Engineer: The target is a bacterial GTP pyrophosphokinase: MSDLQRAIEIAVTAHRGQTRRDGTPYVLHPLRLMFSVESDNERIVAVLHDVVEDTSVSMDQLKSEGFTDEILAALALLTHDDGSSYEDYIDRIRPNPIARAVKLADLRDNSNLLEMPVLSEHDLTRAAKYHRAFMRLSEAT

The starting nanobody is: QLQLVESGGGLVQAGGSMRLSCAASRNIAQDRVGWHRQAPGKQRELVAKIFWQSTTYADSVKGRFTISRDNTKNTVYLQMNSLKVEDTAVYYCAAFDKLDDETYWGQGTQVTVSS

Co-folded model of the target and the binder:
Amino acid sequence: MSDLQRAIEIAVTAHRGQTRRDGTPYVLHPLRLMFSVESDNERIVAVLHDVVEDTSVSMDQLKSEGFTDEILAALALLTHDDGSSYEDYIDRIRPNPIARAVKLADLRDNSNLLEMPVLSEHDLTRAAKYHRAFMRLSEAT
Amino acid sequence: QLQLVESGGGLVQAGGSMRLSCAASRNIAQDRVGWHRQAPGKQRELVAKIFWQSTTYADSVKGRFTISRDNTKNTVYLQMNSLKVEDTAVYYCAAFDKLDDETYWGQGTQVTVSS
Repeated sequence: MSDLQRAIEIAVTAHRGQTRRDGTPYVLHPLRLMFSVESDNERIVAVLHDVVEDTSVSMDQLKSEGFTDEILAALALLTHDDGSSYEDYIDRIRPNPIARAVKLADLRDNSNLLEMPVLSEHDLTRAAKYHRAFMRLSEAT
Repeated sequence: QLQLVESGGGLVQAGGSMRLSCAASRNIAQDRVGWHRQAPGKQRELVAKIFWQSTTYADSVKGRFTISRDNTKNTVYLQMNSLKVEDTAVYYCAAFDKLDDETYWGQGTQVTVSS
């Protein structure tokens, strides 16, 4: 049975060499999400949430590591690489409490306008998109 | 805004090879870029993706298709070898801008594999 420490090890290794546009290590993002959620399952999913989407690590590899079907189901919902619309992607997440909690944290981390030295029109449009998604995920199901 | 233009499609015999190109309107070194395809009457499916040094392929194309990137030309390629009739589809380039959290699509290029 793989635990939170193993999930962190996988994420750090898998995201090695990836950076954000400002040159900071990409892995800082999933680590911030991990610290902002409450349960162990939520933390495991948060730290791994971009691993399948953005690295060579597959869902089958995560299953062979011993992560539970509950964790794998949440990770699958959080992976957006099938070409579906953003709204359809958000709607698939809503009914899963682990995926929902992680996506809300993801939206909070991605919506921090105070980290931006200049706000462009594109930044404001993106913020509005994220706000709509946040409100939709916060609604009672 | 990111614009993507696919090229290189066309008609090819089964067993042949073809290379698709996706030219981007800006530097895409830090974007996740992928090729998707949609056969008539089928749902669009991911074929290959590249992000930094990581590549992923659909099982149906592993060992036959190779995705690569030339960042000096802002271009992503799909080398398709050992083509099968089942590979016939419209191929779309897609780029996910991690900063924007947006997916940008090209118009698509037709690939037709004849027996």

How does it sit?

Analyst: The structures and outcomes here are all computed, with each effect judged at a predicted interface and none measured. Numbering runs sequentially along each chain, without an antibody scheme.

In CDR1, D31 pairs with target R21, and R32 with target E53 and D54. CDR2 lies against the target loops around Q18 and D54. CDR3 reaches target R21, Y26, D50 and D54, and the helix bearing R126, K129 and Y130.

Engineer: What do F51Y in CDR2 and K98L in CDR3 do together?

Analyst: The variant ranks far worse and cannot be placed reliably. Originally, F51 rests against target Q18 and D54, while K98 hydrogen-bonds to target Y26 and forms salt bridges with D50 and D54. Losing that charge may be costly, but this pair cannot separate the changes.

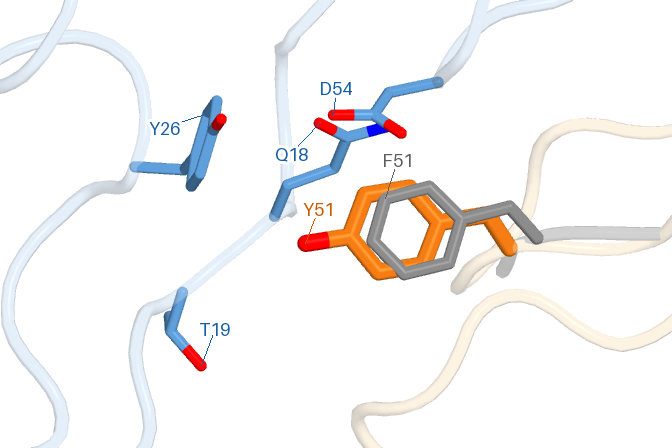
F51Y near target Q18, T19, Y26 and D54, with the old side chain gray, the new one orange and target residues blue. Only one of the repeated predictions is pictured each time, with dashes for its possible hydrogen bonds; only those that persist from model to model count as bonds in the text.

Engineer: And R32I in CDR1 with L99E in CDR3?

Analyst: The ranking is about level, so the start remains the working design. I32 still touches target E53 but loses arginine's salt bridges and its hydrogen bond to the target H80 backbone. E99 keeps leucine's contacts with target R21 and R126. Binder K98 gains a salt bridge to target E53, which may compensate.

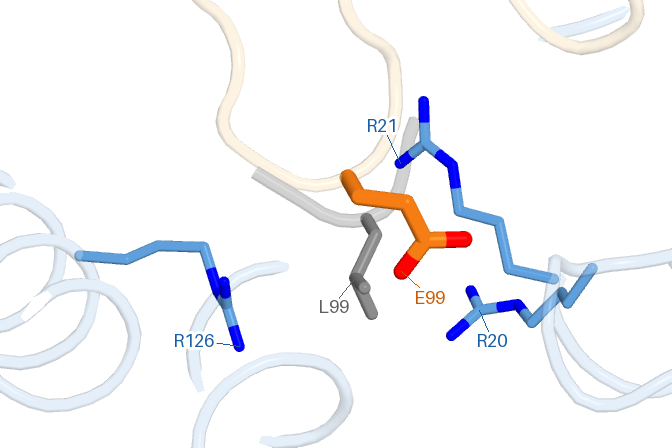
L99E beside target R20, R21 and R126.

Engineer: What about K98F?

Analyst: It ranks lower, with no dependable pose. Phenylalanine cannot reproduce lysine's salt bridges to target D50 and D54 or its hydrogen bond to Y26, a likely reason.

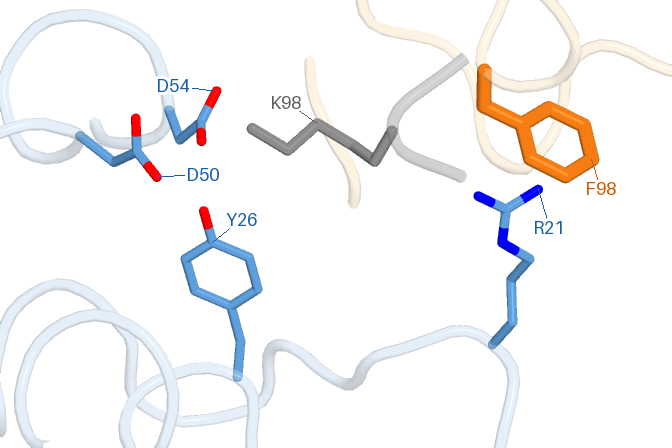
K98F among target R21, Y26, D50 and D54.

Engineer: How does L99V fare?

Analyst: Predicted binding is essentially unchanged, and leucine stays. Valine still meets target R21, though the backbone hydrogen bond to target R126 disappears. A smaller hydrophobic side chain seems tolerated.

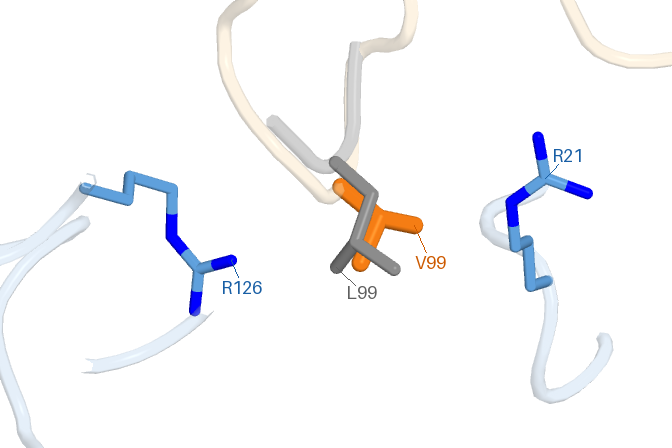
L99V with target R21 and R126.

Engineer: And W52Q in CDR2?

Analyst: Predicted binding is far stronger, and this becomes the working design. Tryptophan lies against target Q18 and T19. Glutamine keeps the Q18 contact and hydrogen-bonds to the T19 backbone, while binder S54 gains a hydrogen bond to target Q18. This loop appears to favor polar partners over bulk.

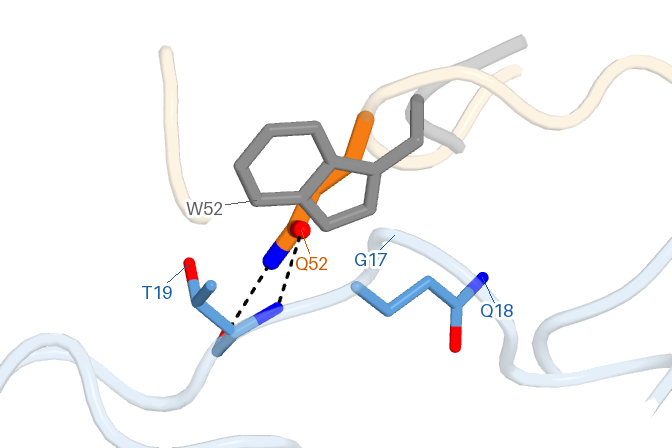
W52Q beside target G17, Q18 and T19.

Engineer: What does F51Y do alone?

Analyst: It ranks about the same and is not kept. Either ring rests on target Q18 and D54, and the hydroxyl adds no contact. That points toward K98L as the trouble in the earlier pair, although the background now differs.

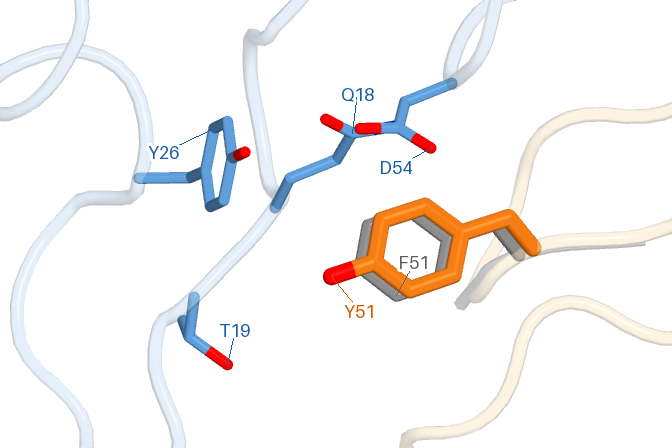
F51Y with target Q18, T19, Y26 and D54.

Engineer: What happens with K98I?

Analyst: Predicted binding is weaker. The hydrogen bond to target Y26 and salt bridge to D54 vanish, leaving isoleucine just grazing target Y130. A short, uncharged branch seems a poor substitute for lysine's long reach and positive tip.

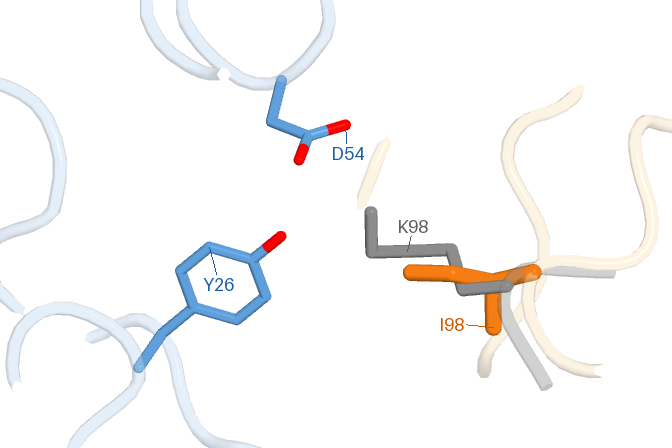
K98I near target Y26 and D54.

Engineer: And K49R in CDR2?

Analyst: The rank hardly moves, so lysine stays. Both residues hydrogen-bond to the backbone of target V52 and E53 and pair with target D81. Contacts elsewhere come and go, but either positive side chain appears to serve.

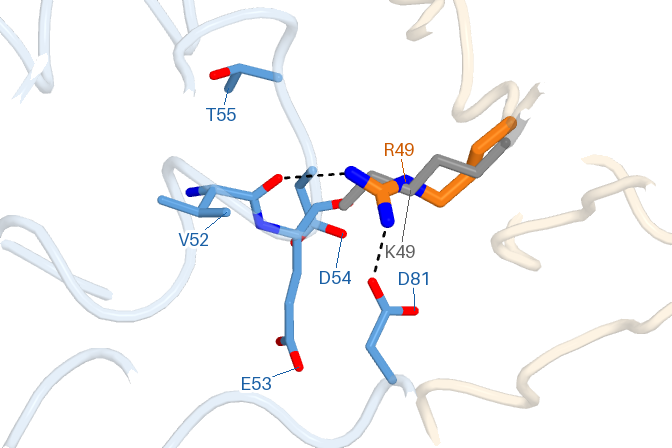
K49R among target V52, E53, D54, T55 and D81.

Engineer: How about S54L with T55Y, also in CDR2?

Analyst: That variant ranks far lower, and its placement is uncertain. Binder S54 hydrogen-bonds to target Q18 and touches target T55, while the binder's own T55 only brushes target S56. The lost serine hydroxyl or the added bulk could be responsible, but neither change is isolated.

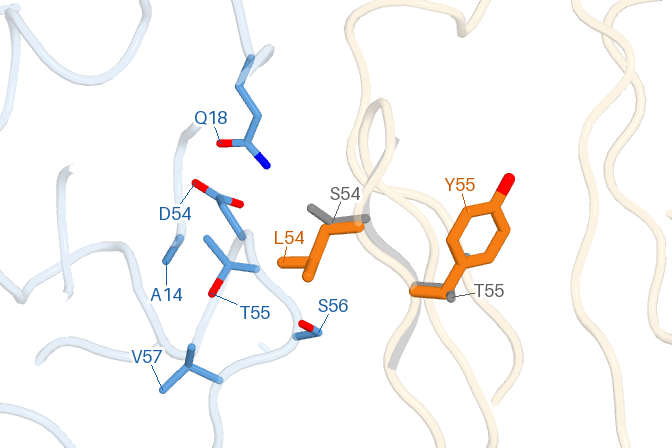
S54L and T55Y laid onto the earlier design's pose, near target Q18, T55 and S56.

Engineer: What about L99E by itself?

Analyst: It ranks higher and joins the working design. Glutamate preserves the contact with target R21 and the backbone hydrogen bonds to target R126 and Y130. It also forms a salt bridge with R21, the probable source of the gain. R32I may have masked this benefit earlier.

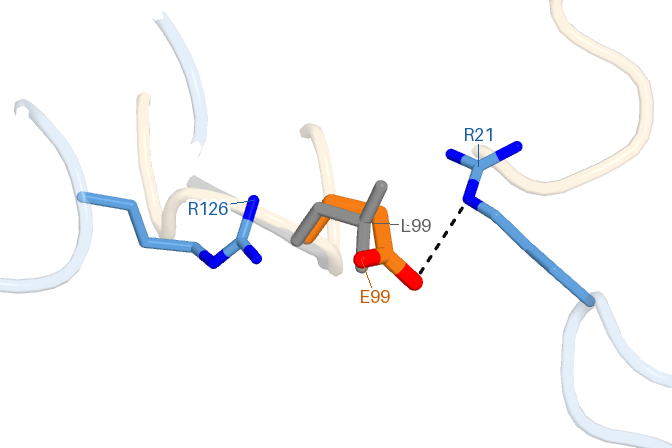
L99E with target R21 and R126.

Engineer: And E102K in CDR3?

Analyst: This one ranks worse. Glutamate pairs with target K129, whereas lysine finds no lasting partner, plausibly because like charges repel. Binder R32 and D101 lose contacts too.

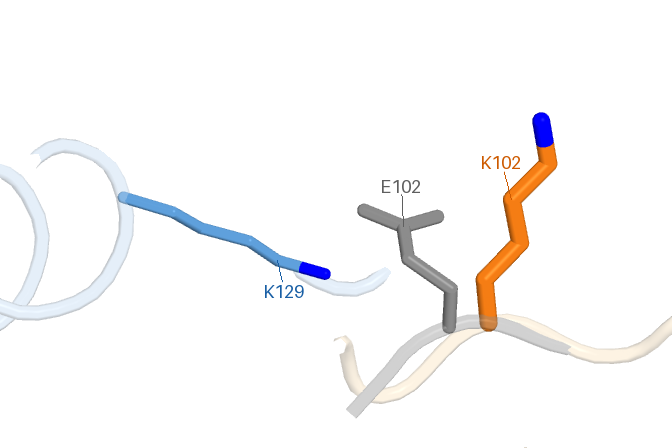
E102K near target K129.

Engineer: What do T56A in CDR2 and D100Y in CDR3 give?

Analyst: Stronger predicted binding, and both carry forward. Alanine gives up a hydrogen bond to the target T55 backbone. Tyrosine retains aspartate's contacts with target R126 and K129, spreads onto H122 and D123, and hydrogen-bonds to D123. Binder E102 switches from target K129 to H122. Broader coverage of the helix could explain the gain, though neither change can be credited alone.

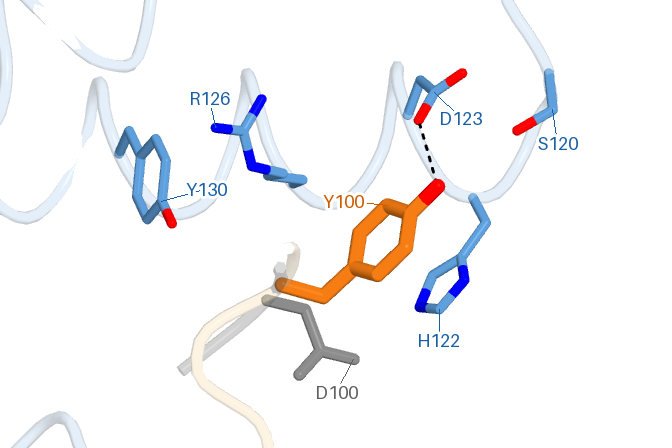
D100Y beside target H122, D123, R126 and Y130.

Engineer: How does F51N compare?

Analyst: It ranks lower. Asparagine hydrogen-bonds to the backbone of target E53 and T55, but the ring's contact with target Q18 is gone, as are some contacts elsewhere. Since tyrosine is tolerated, aromatic packing seems worth more here than those bonds.

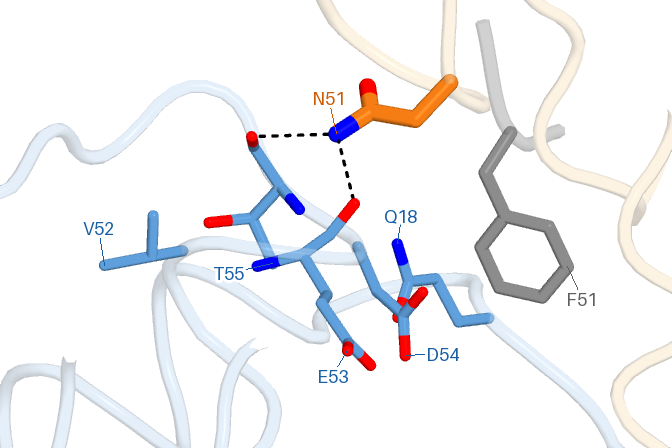
F51N among target Q18, E53, D54 and T55.

Engineer: And F96L with D101I, both in CDR3?

Analyst: Predicted binding is much weaker. Position 96 only skims the target with either residue. I101 still lies against target Y86 and Y130 but lacks aspartate's hydrogen bond to Y130, and binder R32 shifts from target H80 and D81 to D82. The lost bond may matter, or F96 may support the loop; the contacts do not settle it.

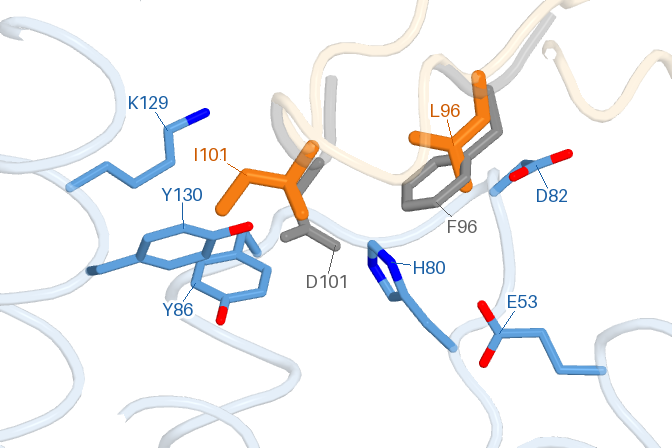
F96L and D101I near target E53, H80, Y86, K129 and Y130.

Engineer: What about Q52L?

Analyst: The variant ranks far worse. Leucine still touches target Q18 but cannot make glutamine's hydrogen bond to the T19 backbone, and binder R32 and H36 also lose contacts. Tryptophan lacks that bond too, which suggests it matters.

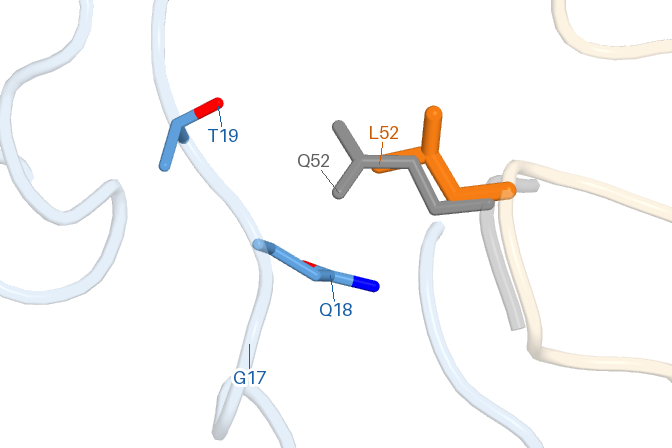
Q52L beside target G17, Q18 and T19.

Engineer: And K98Y?

Analyst: Predicted binding weakens. Tyrosine offers target D54 a hydrogen bond in place of the salt bridge and loses the packing against target Y26. Polarity without charge appears insufficient.

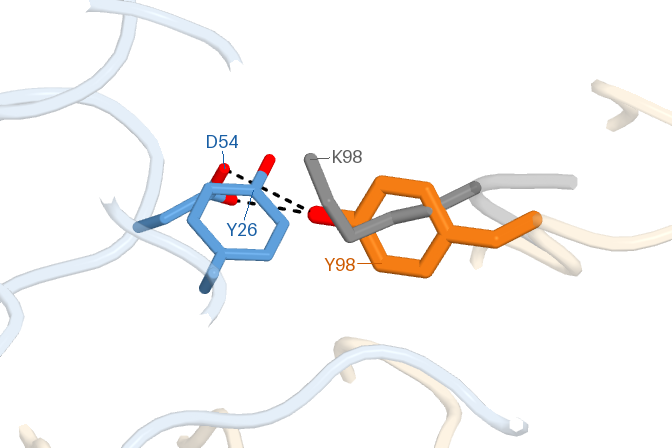
K98Y with target Y26 and D54.

Engineer: How do Q30D in CDR1 and Q53E in CDR2 fare?

Analyst: Together they rank lower. D30 touches target R21 as glutamine does, without forming a salt bridge, and E53 in the binder loses a faint contact with target G17 and Q18. Binder K98 and E102 also lose some packing. These small shifts leave the cause unclear.

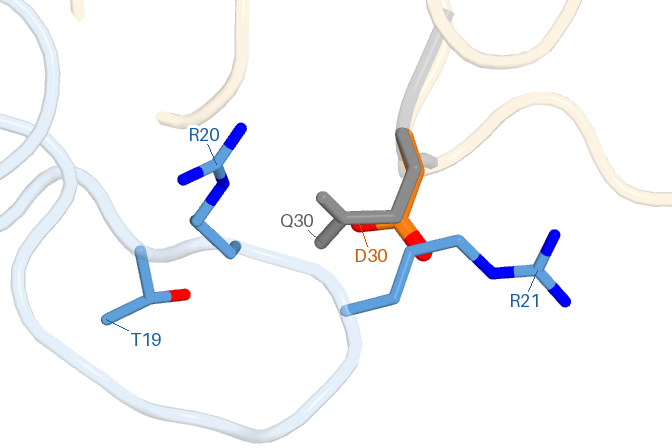
Q30D near target T19, R20 and R21.

Engineer: Which design ranks highest overall?

Analyst: The one carrying W52Q, T56A, L99E and D100Y. It ranks far better than the start, with a confidently predicted interface: QLQLVESGGGLVQAGGSMRLSCAASRNIAQDRVGWHRQAPGKQRELVAKIFQQSTAYADSVKGRFTISRDNTKNTVYLQMNSLKVEDTAVYYCAAFDKEYDETYWGQGTQVTVSS

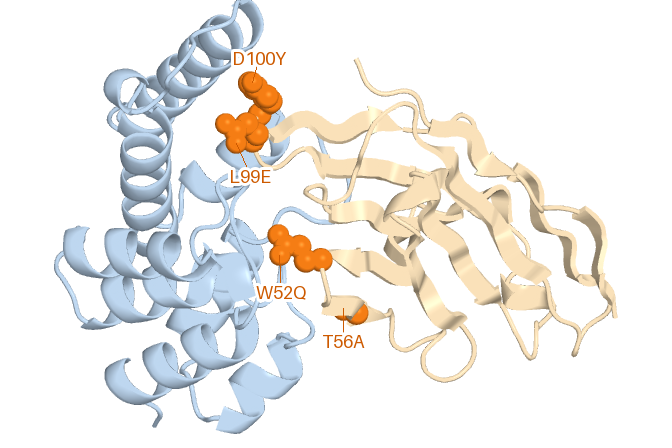
The whole final complex, target pale blue and binder pale orange, with side chains that differ from the start as orange spheres.

Engineer: So what does this target want from a binder?

Analyst: The predictions favor charges matched to each patch. Binder R32, a positive residue at 49, and K98 face the target's acidic E53, D54 and D81, while binder D97 and E99 pair with target R21.

Around target Q18 and T19, they favor an aromatic ring at binder 51, a hydrogen-bonding glutamine at 52 and probably a small polar residue at 54. Along the target helix from H122 to Y130, they favor binder Y100, D101 and E102, although the evidence for 54, 100 and 101 comes from paired changes.

They argue against hydrophobic or aromatic replacements at binder 52 and 98, asparagine at 51 and lysine at 102. The combinations to avoid are bulky residues at 54 and 55, F96L with D101I, and acids at both 30 and 53.